Mutations in a nanobody against a putative restriction endonuclease

The target was a putative restriction endonuclease domain-containing protein from Cyanobacteriota.

Target sequence: MVVTVNNSLTLREFLQLPETKPRKEFIDGQIIPKPMPQGKHSTIQGDLVPAINASLKPQRIARAYPELRCTFGSRSLVPDVSVFLWENIPRDADGKVLNNFAIAPDWLIEILSPDQNQTKSVISYQLSVISYQLSDVSFKLKLF

Starting nanobody, numbered sequentially: EVQLVESGGGLVQAGGSLRLSCVASGIILSESINAWYRQPPGNERDWVATIFVSKTKEADSVKGRFTVSRDNAKNTLYLQMNSLEPEDTATYYCWDLLNNIWGQGTLVTVSS

Structure prediction before any mutation:
């Protein structure tokens, strides 16, 4: 017997669910599971975050984060890499970074699996742009 | 073919100005993090300036004198160098992080 389940959740209700493996995203009322990472994906992600941080962090331009939940507008995403301009990193009164990022990243990166040969672009997100242009972004990496 | 090609280097008197260009082909600069580095004779490569999204940052040693910019329509990174000093003598390289490629460099020589 197949049971049909009504998945009409609000963002608030989604955020109250426990985190899972694989992680889940919330986009326009839909819960979307992320695929489990594989070796090539993990290698690119593991190399890219420190490379970005080595270039941007010492000059306090921006900071990159792996697998960080970012909640903004009607969405809650877990980009493979998210990058925030230094002034946009949410901090408490003591200057310590917050655990919850309720702000869109300035740059988000999704790493495509080798089976996804489609070309996609990476674009910078600002809250106003993201609120009206519900587009996912990725970039083509050179794989060796 | 993916490449970065610098130009605009040369010999200039102290106090002068130069504008360096870095034209990219096979990649889109605005989708990455771009920077200028320089290597003075007999020394290691030093960071000069970075552009990322809407932000630019220049090294303290060149702040106020050098300005990095990018023309996305021409896919070209620039370094405007003003009030040049003999200590600015170096080979200048542009760099793209996501593709991890460097240009061949352009020599700037500042005479006293």
């Amino acid at each position: 017997m197949v049971v049909t389940v009504n998945n009409s959740l609000t963002l608030r209700e989604f955020l109250q669910l426990p985190e899972t493996k694989p992680r889940k995203e919330f986009i326009d009322g839909q819960i979307i599971p992320k695929p489990m990472p594989q070796g090539k994906h993990s290698t690119i992600q593991g190399d890219l975050v420190p490379a970005i941080n080595a270039s941007l962090k010492p000059q306090r331009i921006a900071r990159a984060y792996p697998e960080l939940r970012c909640t903004f507008g009607s969405r809650s995403l877990v980009p493979d890499v998210s990058v925030f301009l230094w002034e946009n990193i949410p901090r408490d009164a003591d200057g310590k970074v917050l655990n919850n990022f309720a702000i869109a990243p300035d740059w988000l990166i999704e790493i495509l699996s080798p089976d996804q040969n489609q070309t996609k672009s990476v674009i910078s997100y600002q809250l106003s742009v993201i609120s009206y242009q519900l587009s996912d972004v990725s970039f083509k990496l050179k794989l060796f | 073919e993916v490449q970065l090609v610098e130009s605009g280097g040369g010999l200039v008197q102290a106090g002068g100005s130069l504008r360096l260009s870095c034209v990219a082909s096979g990649i889109i600069l605005s989708e990455s993090i771009n920077a200028w580095y320089r290597q003075p004779p007999g020394n290691e490569r030093d960071w000069v300036a970075t552009i990322f999204v809407s932000k630019t940052k220049e090294a303290d040693s060149v702040k106020g004198r050098f300005t990095v910019s990018r023309d996305n329509a021409k896919n070209t990174l620039y370094l405007q160098m003003n009030s040049l000093e003999p200590e600015d003598t170096a080979t200048y390289y542009c760099w793209d992080l996501l593709n991890n490629i460097w240009g061949q460099g352009t020599l700037v020589t500042v005479s006293s």

All structures and outcomes described here were predicted by computation, and none was measured in an experiment.

The first variant carried p.Glu31Tyr, p.Ile33Val and p.Lys55Arg. Originally, binder Glu31 grazed target Trp107, Ile33 lay against target Ile52, Leu56 and Trp107, and Lys55 touched target Leu85 and formed a salt bridge with target Glu87. Predicted binding improved, making this the running best. In a shifted pose, Tyr31 made backbone hydrogen bonds to target Trp107 and Ser124, Val33 left target Ile52, and Arg55 kept the bridge. Binder Leu98 also reached target Leu48. The added contacts may have helped, but no single mutation could be credited.

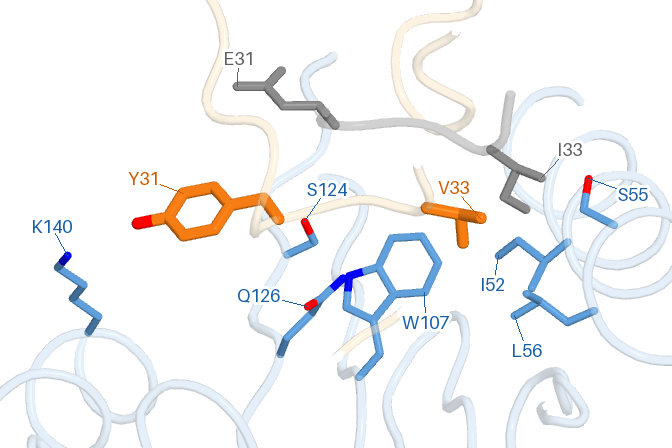
Mutations p.Ile33Val and p.Glu31Tyr, with old side chains gray, new ones orange, and target residues including Leu56, Trp107 and Ser124 blue. Dashes in these pictures mark polar contacts in a single prediction; some don't hold up in repeat predictions, and the text doesn't count them.

Next, p.Tyr31Thr, p.Ser32His and p.Val53Trp replaced that tyrosine, a serine with a backbone hydrogen bond to target Gln126, and a valine resting on target Gln126 and Val129. The modelled interaction became far weaker. The pose moved, Thr31 only brushed target Trp107, and neither His32 nor Trp53 found a stable partner, perhaps because the larger rings did not fit.

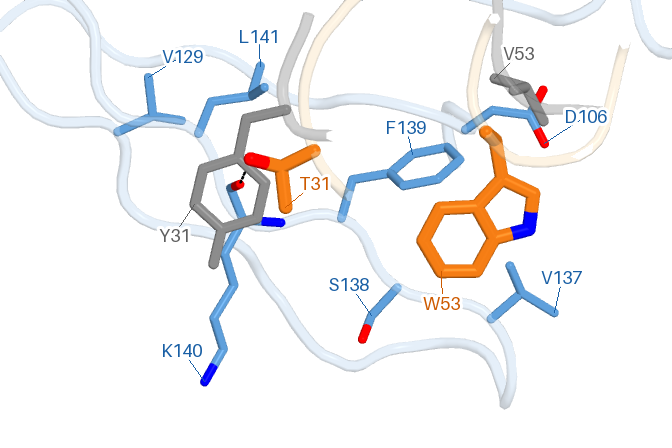
Mutations p.Tyr31Thr and p.Val53Trp, with target Asp106, Val129 and Leu141.

The same valine changed in p.Val53Leu, paired with p.Lys57Arg at a lysine lying against target Gln59 and Ile61. Predicted binding improved, and both were carried forward. The nanobody resettled with Leu53 on target Leu85. Arg57 retained the lysine's contacts and added hydrogen bonds to the backbone of target Gln59 and Arg60, a plausible benefit of its several donor groups.

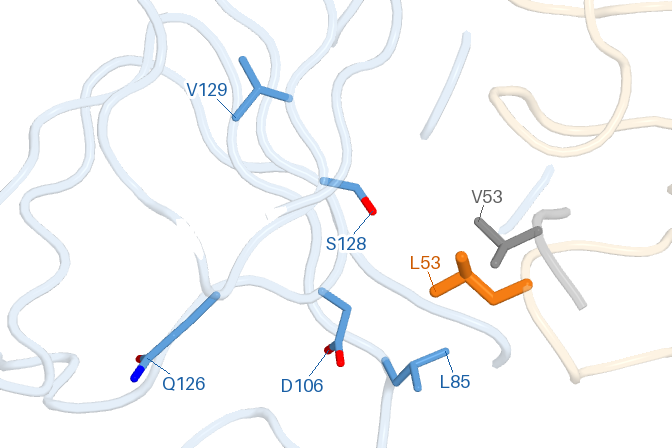
Mutation p.Val53Leu, with target Leu85, Gln126 and Val129.

Binder Tyr31 now rested on target Leu141, and Leu98 on target Leu48 and Trp107. Introducing p.Tyr31Asn and p.Leu98His greatly reduced predicted binding. Asn31 made little contact in the altered pose, while His98 moved to target Ile130 and Tyr132, hydrogen bonding with the latter. That bond apparently could not repay the lost hydrophobic packing.

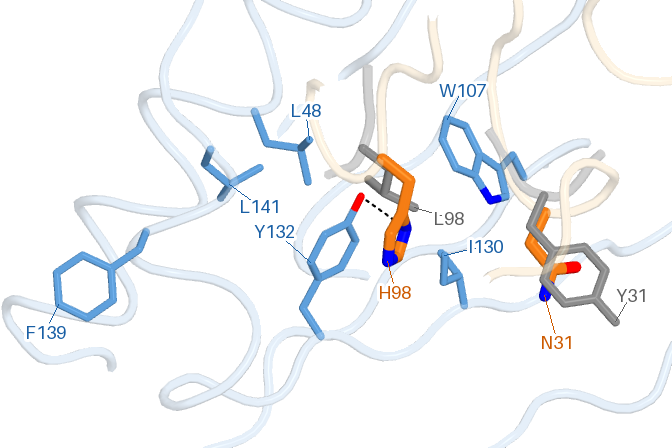
Mutations p.Leu98His and p.Tyr31Asn, with target Leu48, Trp107, Tyr132 and Leu141.

Another variant combined p.Tyr31Leu, p.Leu53Lys and p.Asn99Ala. The tyrosine had touched target Leu141, the leucine target Leu85, and the asparagine nothing consistently. The modelled interaction grew stronger, and this became the running best. After a pose shift, Leu31 nestled among target Ile130, Tyr132 and Leu141, and Ala99 met target Leu134. Lys53 formed a salt bridge with target Asp106, hydrogen bonded to the backbone of target Asp106 and Phe144, and lay along target Leu143. Binder Ile28 and Leu98 both reached target Tyr132, Ile28 adding a backbone hydrogen bond. Charge pairing and broader nonpolar contact probably both contributed.

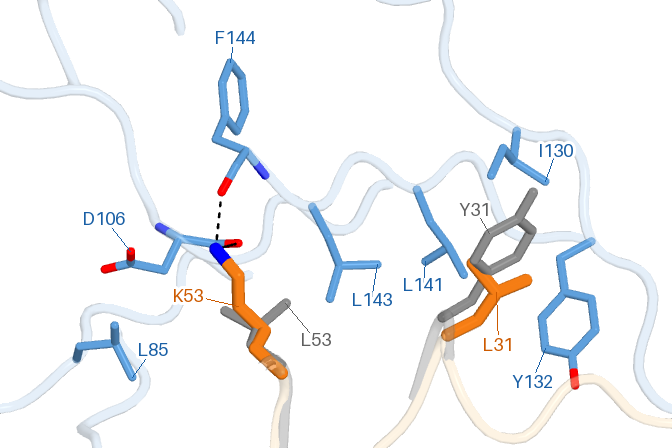
Mutations p.Tyr31Leu and p.Leu53Lys, with target Asp106, Ile130, Tyr132 and Phe144.

The mutations p.Leu31Asn, p.Lys53Val and p.Arg57Tyr altered the residues engaging, respectively, the target's Ile130 patch, Asp106, and backbone at Gln59 and Arg60. Predicted binding fell. With the pose displaced, Asn31 traded its packing for a backbone hydrogen bond to target Trp107. Val53 touched target Leu85 and Asp106, and Tyr57 target Ile61, but both lost their polar links, which likely added to the cost.

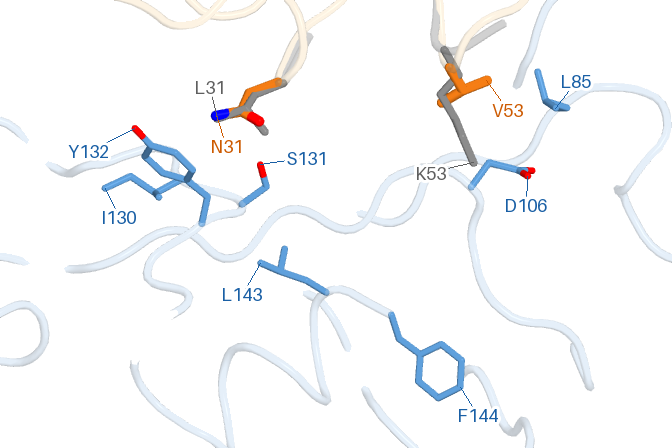
Mutations p.Lys53Val and p.Leu31Asn, with target Leu85, Asp106 and Ile130.

Binder Leu31 and Lys53 changed again in p.Leu31Phe and p.Lys53Leu, joined by p.Ser30Gly at a serine skimming target Leu143. The result was a weaker modelled interaction. Gly30 remained peripheral, Phe31 covered target Ile130, Leu141 and Leu143, and Leu53 met target Leu85, Asp106 and Leu143. Since nonpolar contact persisted, the missing salt bridge and hydrogen bonds offered a likely explanation.

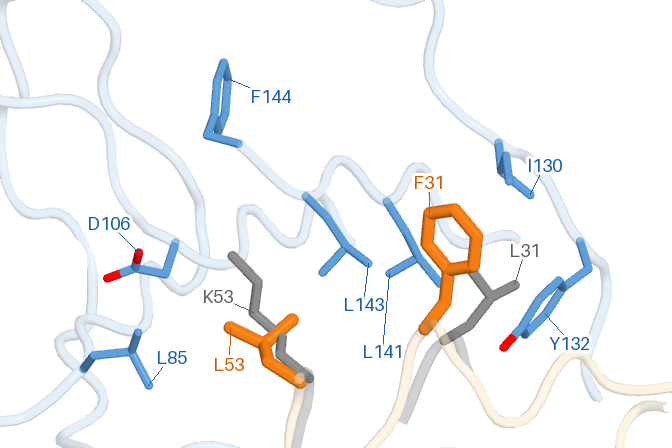
Mutations p.Leu31Phe and p.Lys53Leu, with target Asp106, Ile130, Leu141 and Leu143.

The next variant took p.Ser30Arg and p.Leu31Arg together with p.Phe52Met, whose phenylalanine sat among target Leu56, Ile61, Ala62, Val83, Leu85 and Trp107. Predicted binding dropped sharply. Met52 missed target Leu56 and Ile61, neither new arginine made much contact, and binder Ile28 left target Tyr132. A less completely filled pocket and a charge facing a hydrophobic patch were both plausible causes.

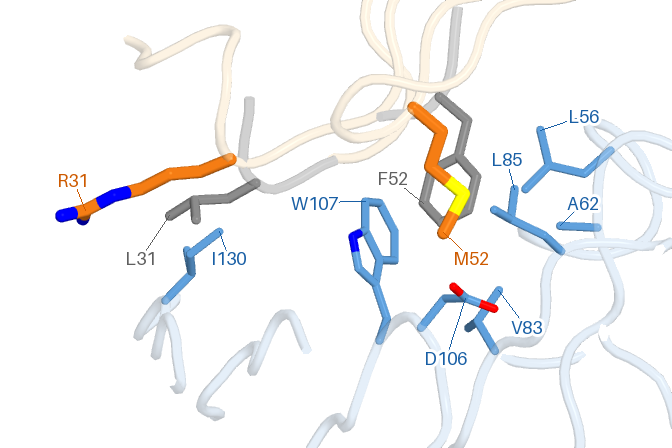
Mutations p.Phe52Met and p.Leu31Arg, with target Leu56, Val83, Trp107 and Ile130.

In p.Ile27Met, p.Lys53Val and p.Leu97Tyr, the outgoing residues had respectively grazed target Tyr132 and Leu134, paired with target Asp106, and leaned on target Ile52. The modelled interaction was much weaker. No reliable pose emerged, so contacts could not explain the loss.

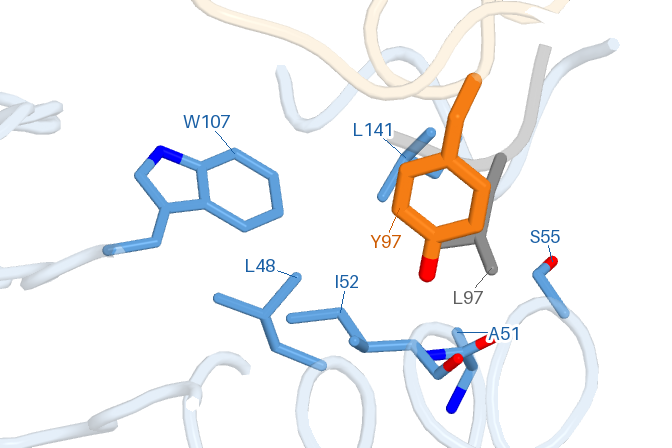
Mutation p.Leu97Tyr, with target Ala51, Ile52 and Ser55.

Then came p.Ile27Val, p.Ile28Ala and p.Phe52Tyr, affecting the binder's peripheral Ile27, its Ile28 on target Tyr132, and its pocket-filling phenylalanine. Predicted binding was greatly reduced, again without a trustworthy pose. Burying a hydroxyl in a nonpolar pocket can be costly, but that explanation remained conjecture.

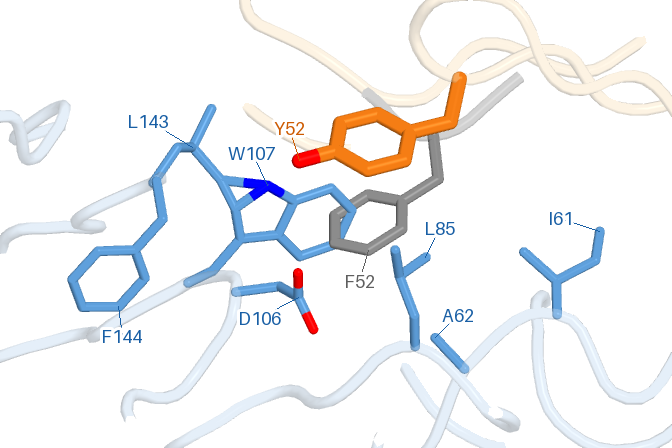
Mutation p.Phe52Tyr, with target Ile61, Ala62, Leu85 and Trp107.

A further variant made p.Thr50Pro, p.Lys53Arg and p.Arg55Tyr, where the threonine had touched target Ile61 and the basic residues had paired with target Asp106 and Glu87. The modelled interaction weakened. Arg53 preserved the lysine's polar links, but Tyr55 lay on target Ile61 and Leu85 without a salt bridge, and Pro50 made scant contact. Binder Phe52 and Arg57 also left target Ile61. Either the lost bridge or backbone strain from proline could have been responsible.

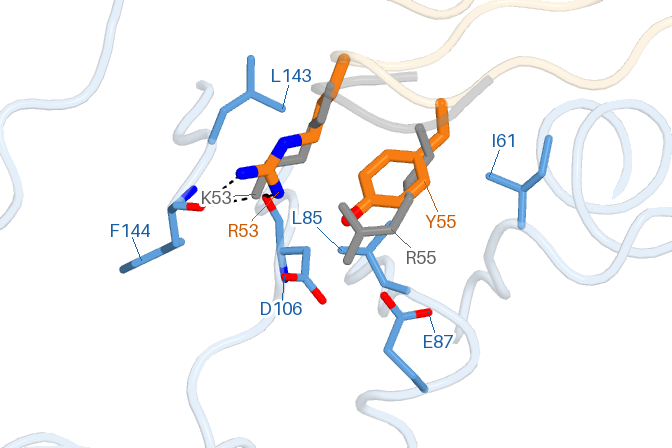
Mutations p.Lys53Arg and p.Arg55Tyr, with target Ile61, Glu87 and Asp106.

The pair p.Ile27Tyr and p.Thr50Leu enlarged residues lying near target Tyr132 and against target Ile61, respectively. Predicted binding declined. Leu50 added contact with target Leu56 and Tyr27 settled on target Tyr132, but binder Ile28 and Leu31 lost their hold on that tyrosine, seemingly a poor exchange.

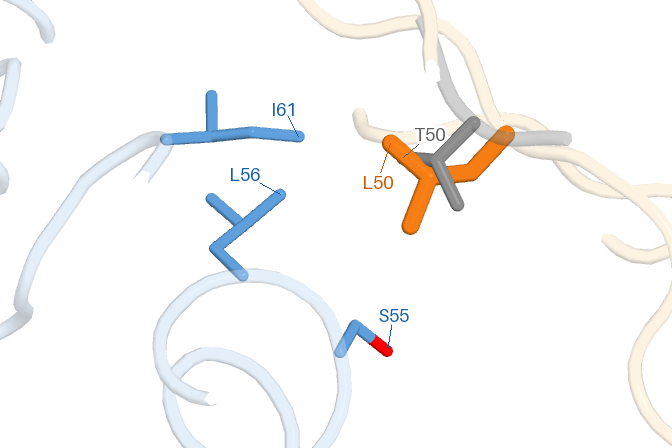
Mutation p.Thr50Leu, with target Ser55, Leu56 and Ile61.

With p.Ile28Val, p.Thr50Val and p.Arg55Lys, the changes fell on partners of target Tyr132, Ile61 and Glu87. Predicted binding was essentially unchanged, and the running best stayed. Val50 made only light contact, but Val28 kept the backbone hydrogen bond and packing, and Lys55 the salt bridge, suggesting that similar chemistry sufficed.

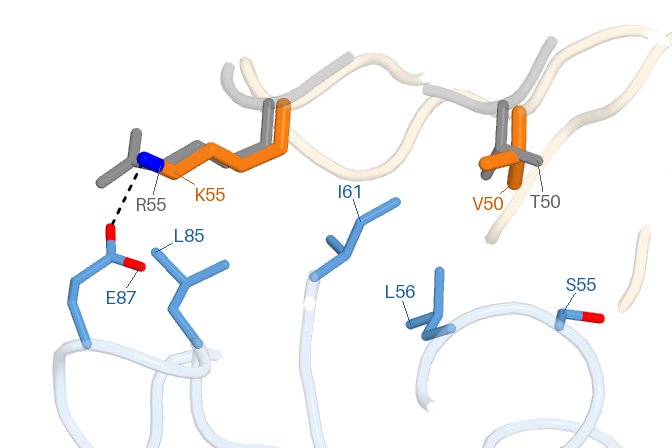
Mutations p.Arg55Lys and p.Thr50Val, with target Ile61, Leu85 and Glu87.

The set p.Ile28Leu, p.Ser32Asn and p.Arg55Ser replaced residues that had held target Tyr132, brushed target Trp107 and paired with target Glu87. This weakened the modelled interaction. All three new residues made only glancing contact, and losing the salt bridge and the grip on target Tyr132 probably mattered.

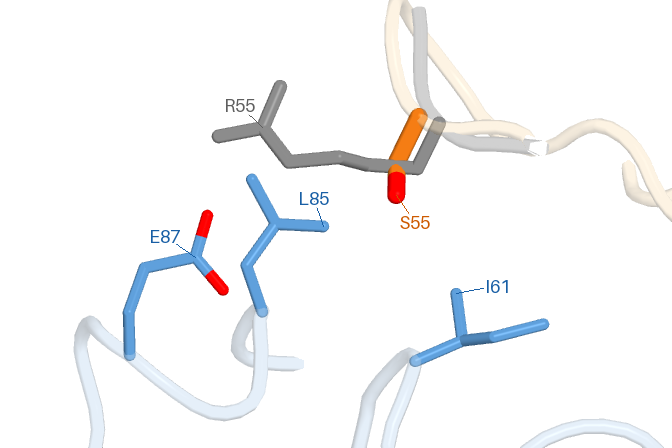
Mutation p.Arg55Ser, with target Ile61, Leu85 and Glu87.

Binder Ser30 and Ser32 had only skimmed target Leu143 and Trp107, while Thr50 touched target Ile61. With p.Ser30Phe, p.Ser32Gly and p.Thr50Leu, predicted binding was reduced. Phe30 and Gly32 offered little contact, and Leu50 pressed on target Ser55 and Leu56. Binder Ile28 and Leu31 came off target Tyr132, as in the other Leu50 variant, hinting that this larger residue disturbed the fit elsewhere.

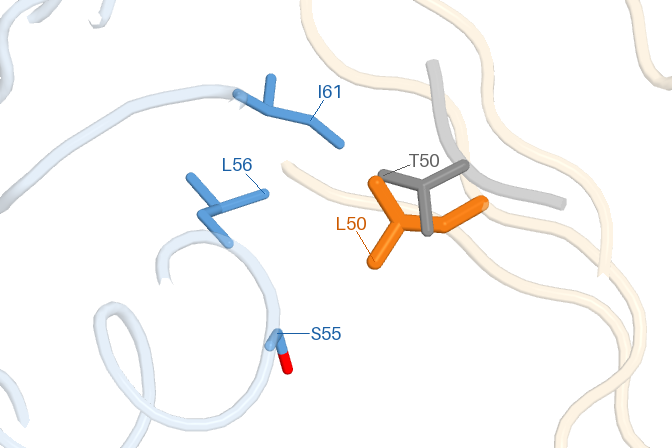
Mutation p.Thr50Leu, shown beside target Ser55, Leu56 and Ile61.

The combination p.Ile27Leu, p.Lys53Arg and p.Leu97Ile changed the binder's peripheral isoleucine and its partners for target Asp106 and Ile52. The modelled interaction came out weaker. Leu27 stayed marginal, and Ile97 touched target Ala51 and Ile52. Arg53 kept the hydrogen bonds but here lacked the salt bridge, and binder Arg57 lost its bond to target Arg60. These losses may have contributed, although Arg53 had formed the bridge in an earlier, also weaker, variant.

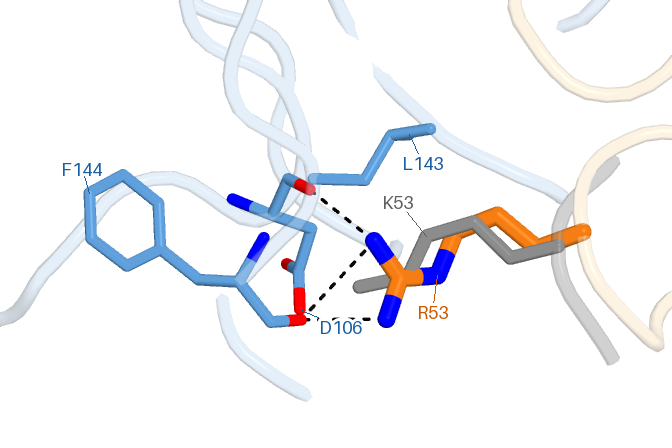
Mutation p.Lys53Arg, with target Asp106, Leu143 and Phe144.

The best design overall was the fifth variant, which differed from the start by p.Glu31Leu, p.Ile33Val, p.Val53Lys, p.Lys55Arg, p.Lys57Arg and p.Asn99Ala. Its predicted binding was greatly improved over the start, and its interface was modelled with confidence.

Final sequence: EVQLVESGGGLVQAGGSLRLSCVASGIILSLSVNAWYRQPPGNERDWVATIFKSRTREADSVKGRFTVSRDNAKNTLYLQMNSLEPEDTATYYCWDLLANIWGQGTLVTVSS

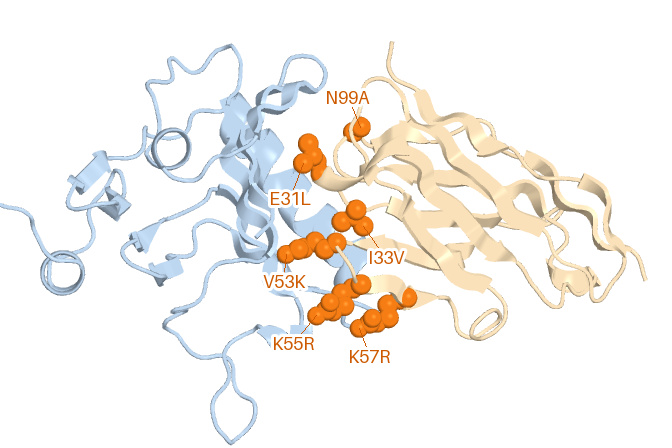
The final complex, with the target pale blue, the binder pale orange, and side chains that differ from the start as orange spheres.

Overall, the predictions favored a hydrophobic interface supported by basic residues, although mutations always came in groups and individual preferences were therefore inferred. Binder Phe52 filled the pocket around target Leu56, Val83 and Trp107, flanked by Val33, Leu97 and Leu98. Leucine at binder position 31, isoleucine or valine at 28, and alanine at 99 suited the patch around target Tyr132. The preferred polar partners were lysine at 53 for target Asp106, arginine or lysine at 55 for target Glu87, and arginine at 57 for the target backbone at Gln59 and Arg60. The predictions disfavored variants that replaced binder Phe52 or Lys53, put threonine, asparagine or arginine at 31, removed the charge at 55, or placed leucine or proline at 50.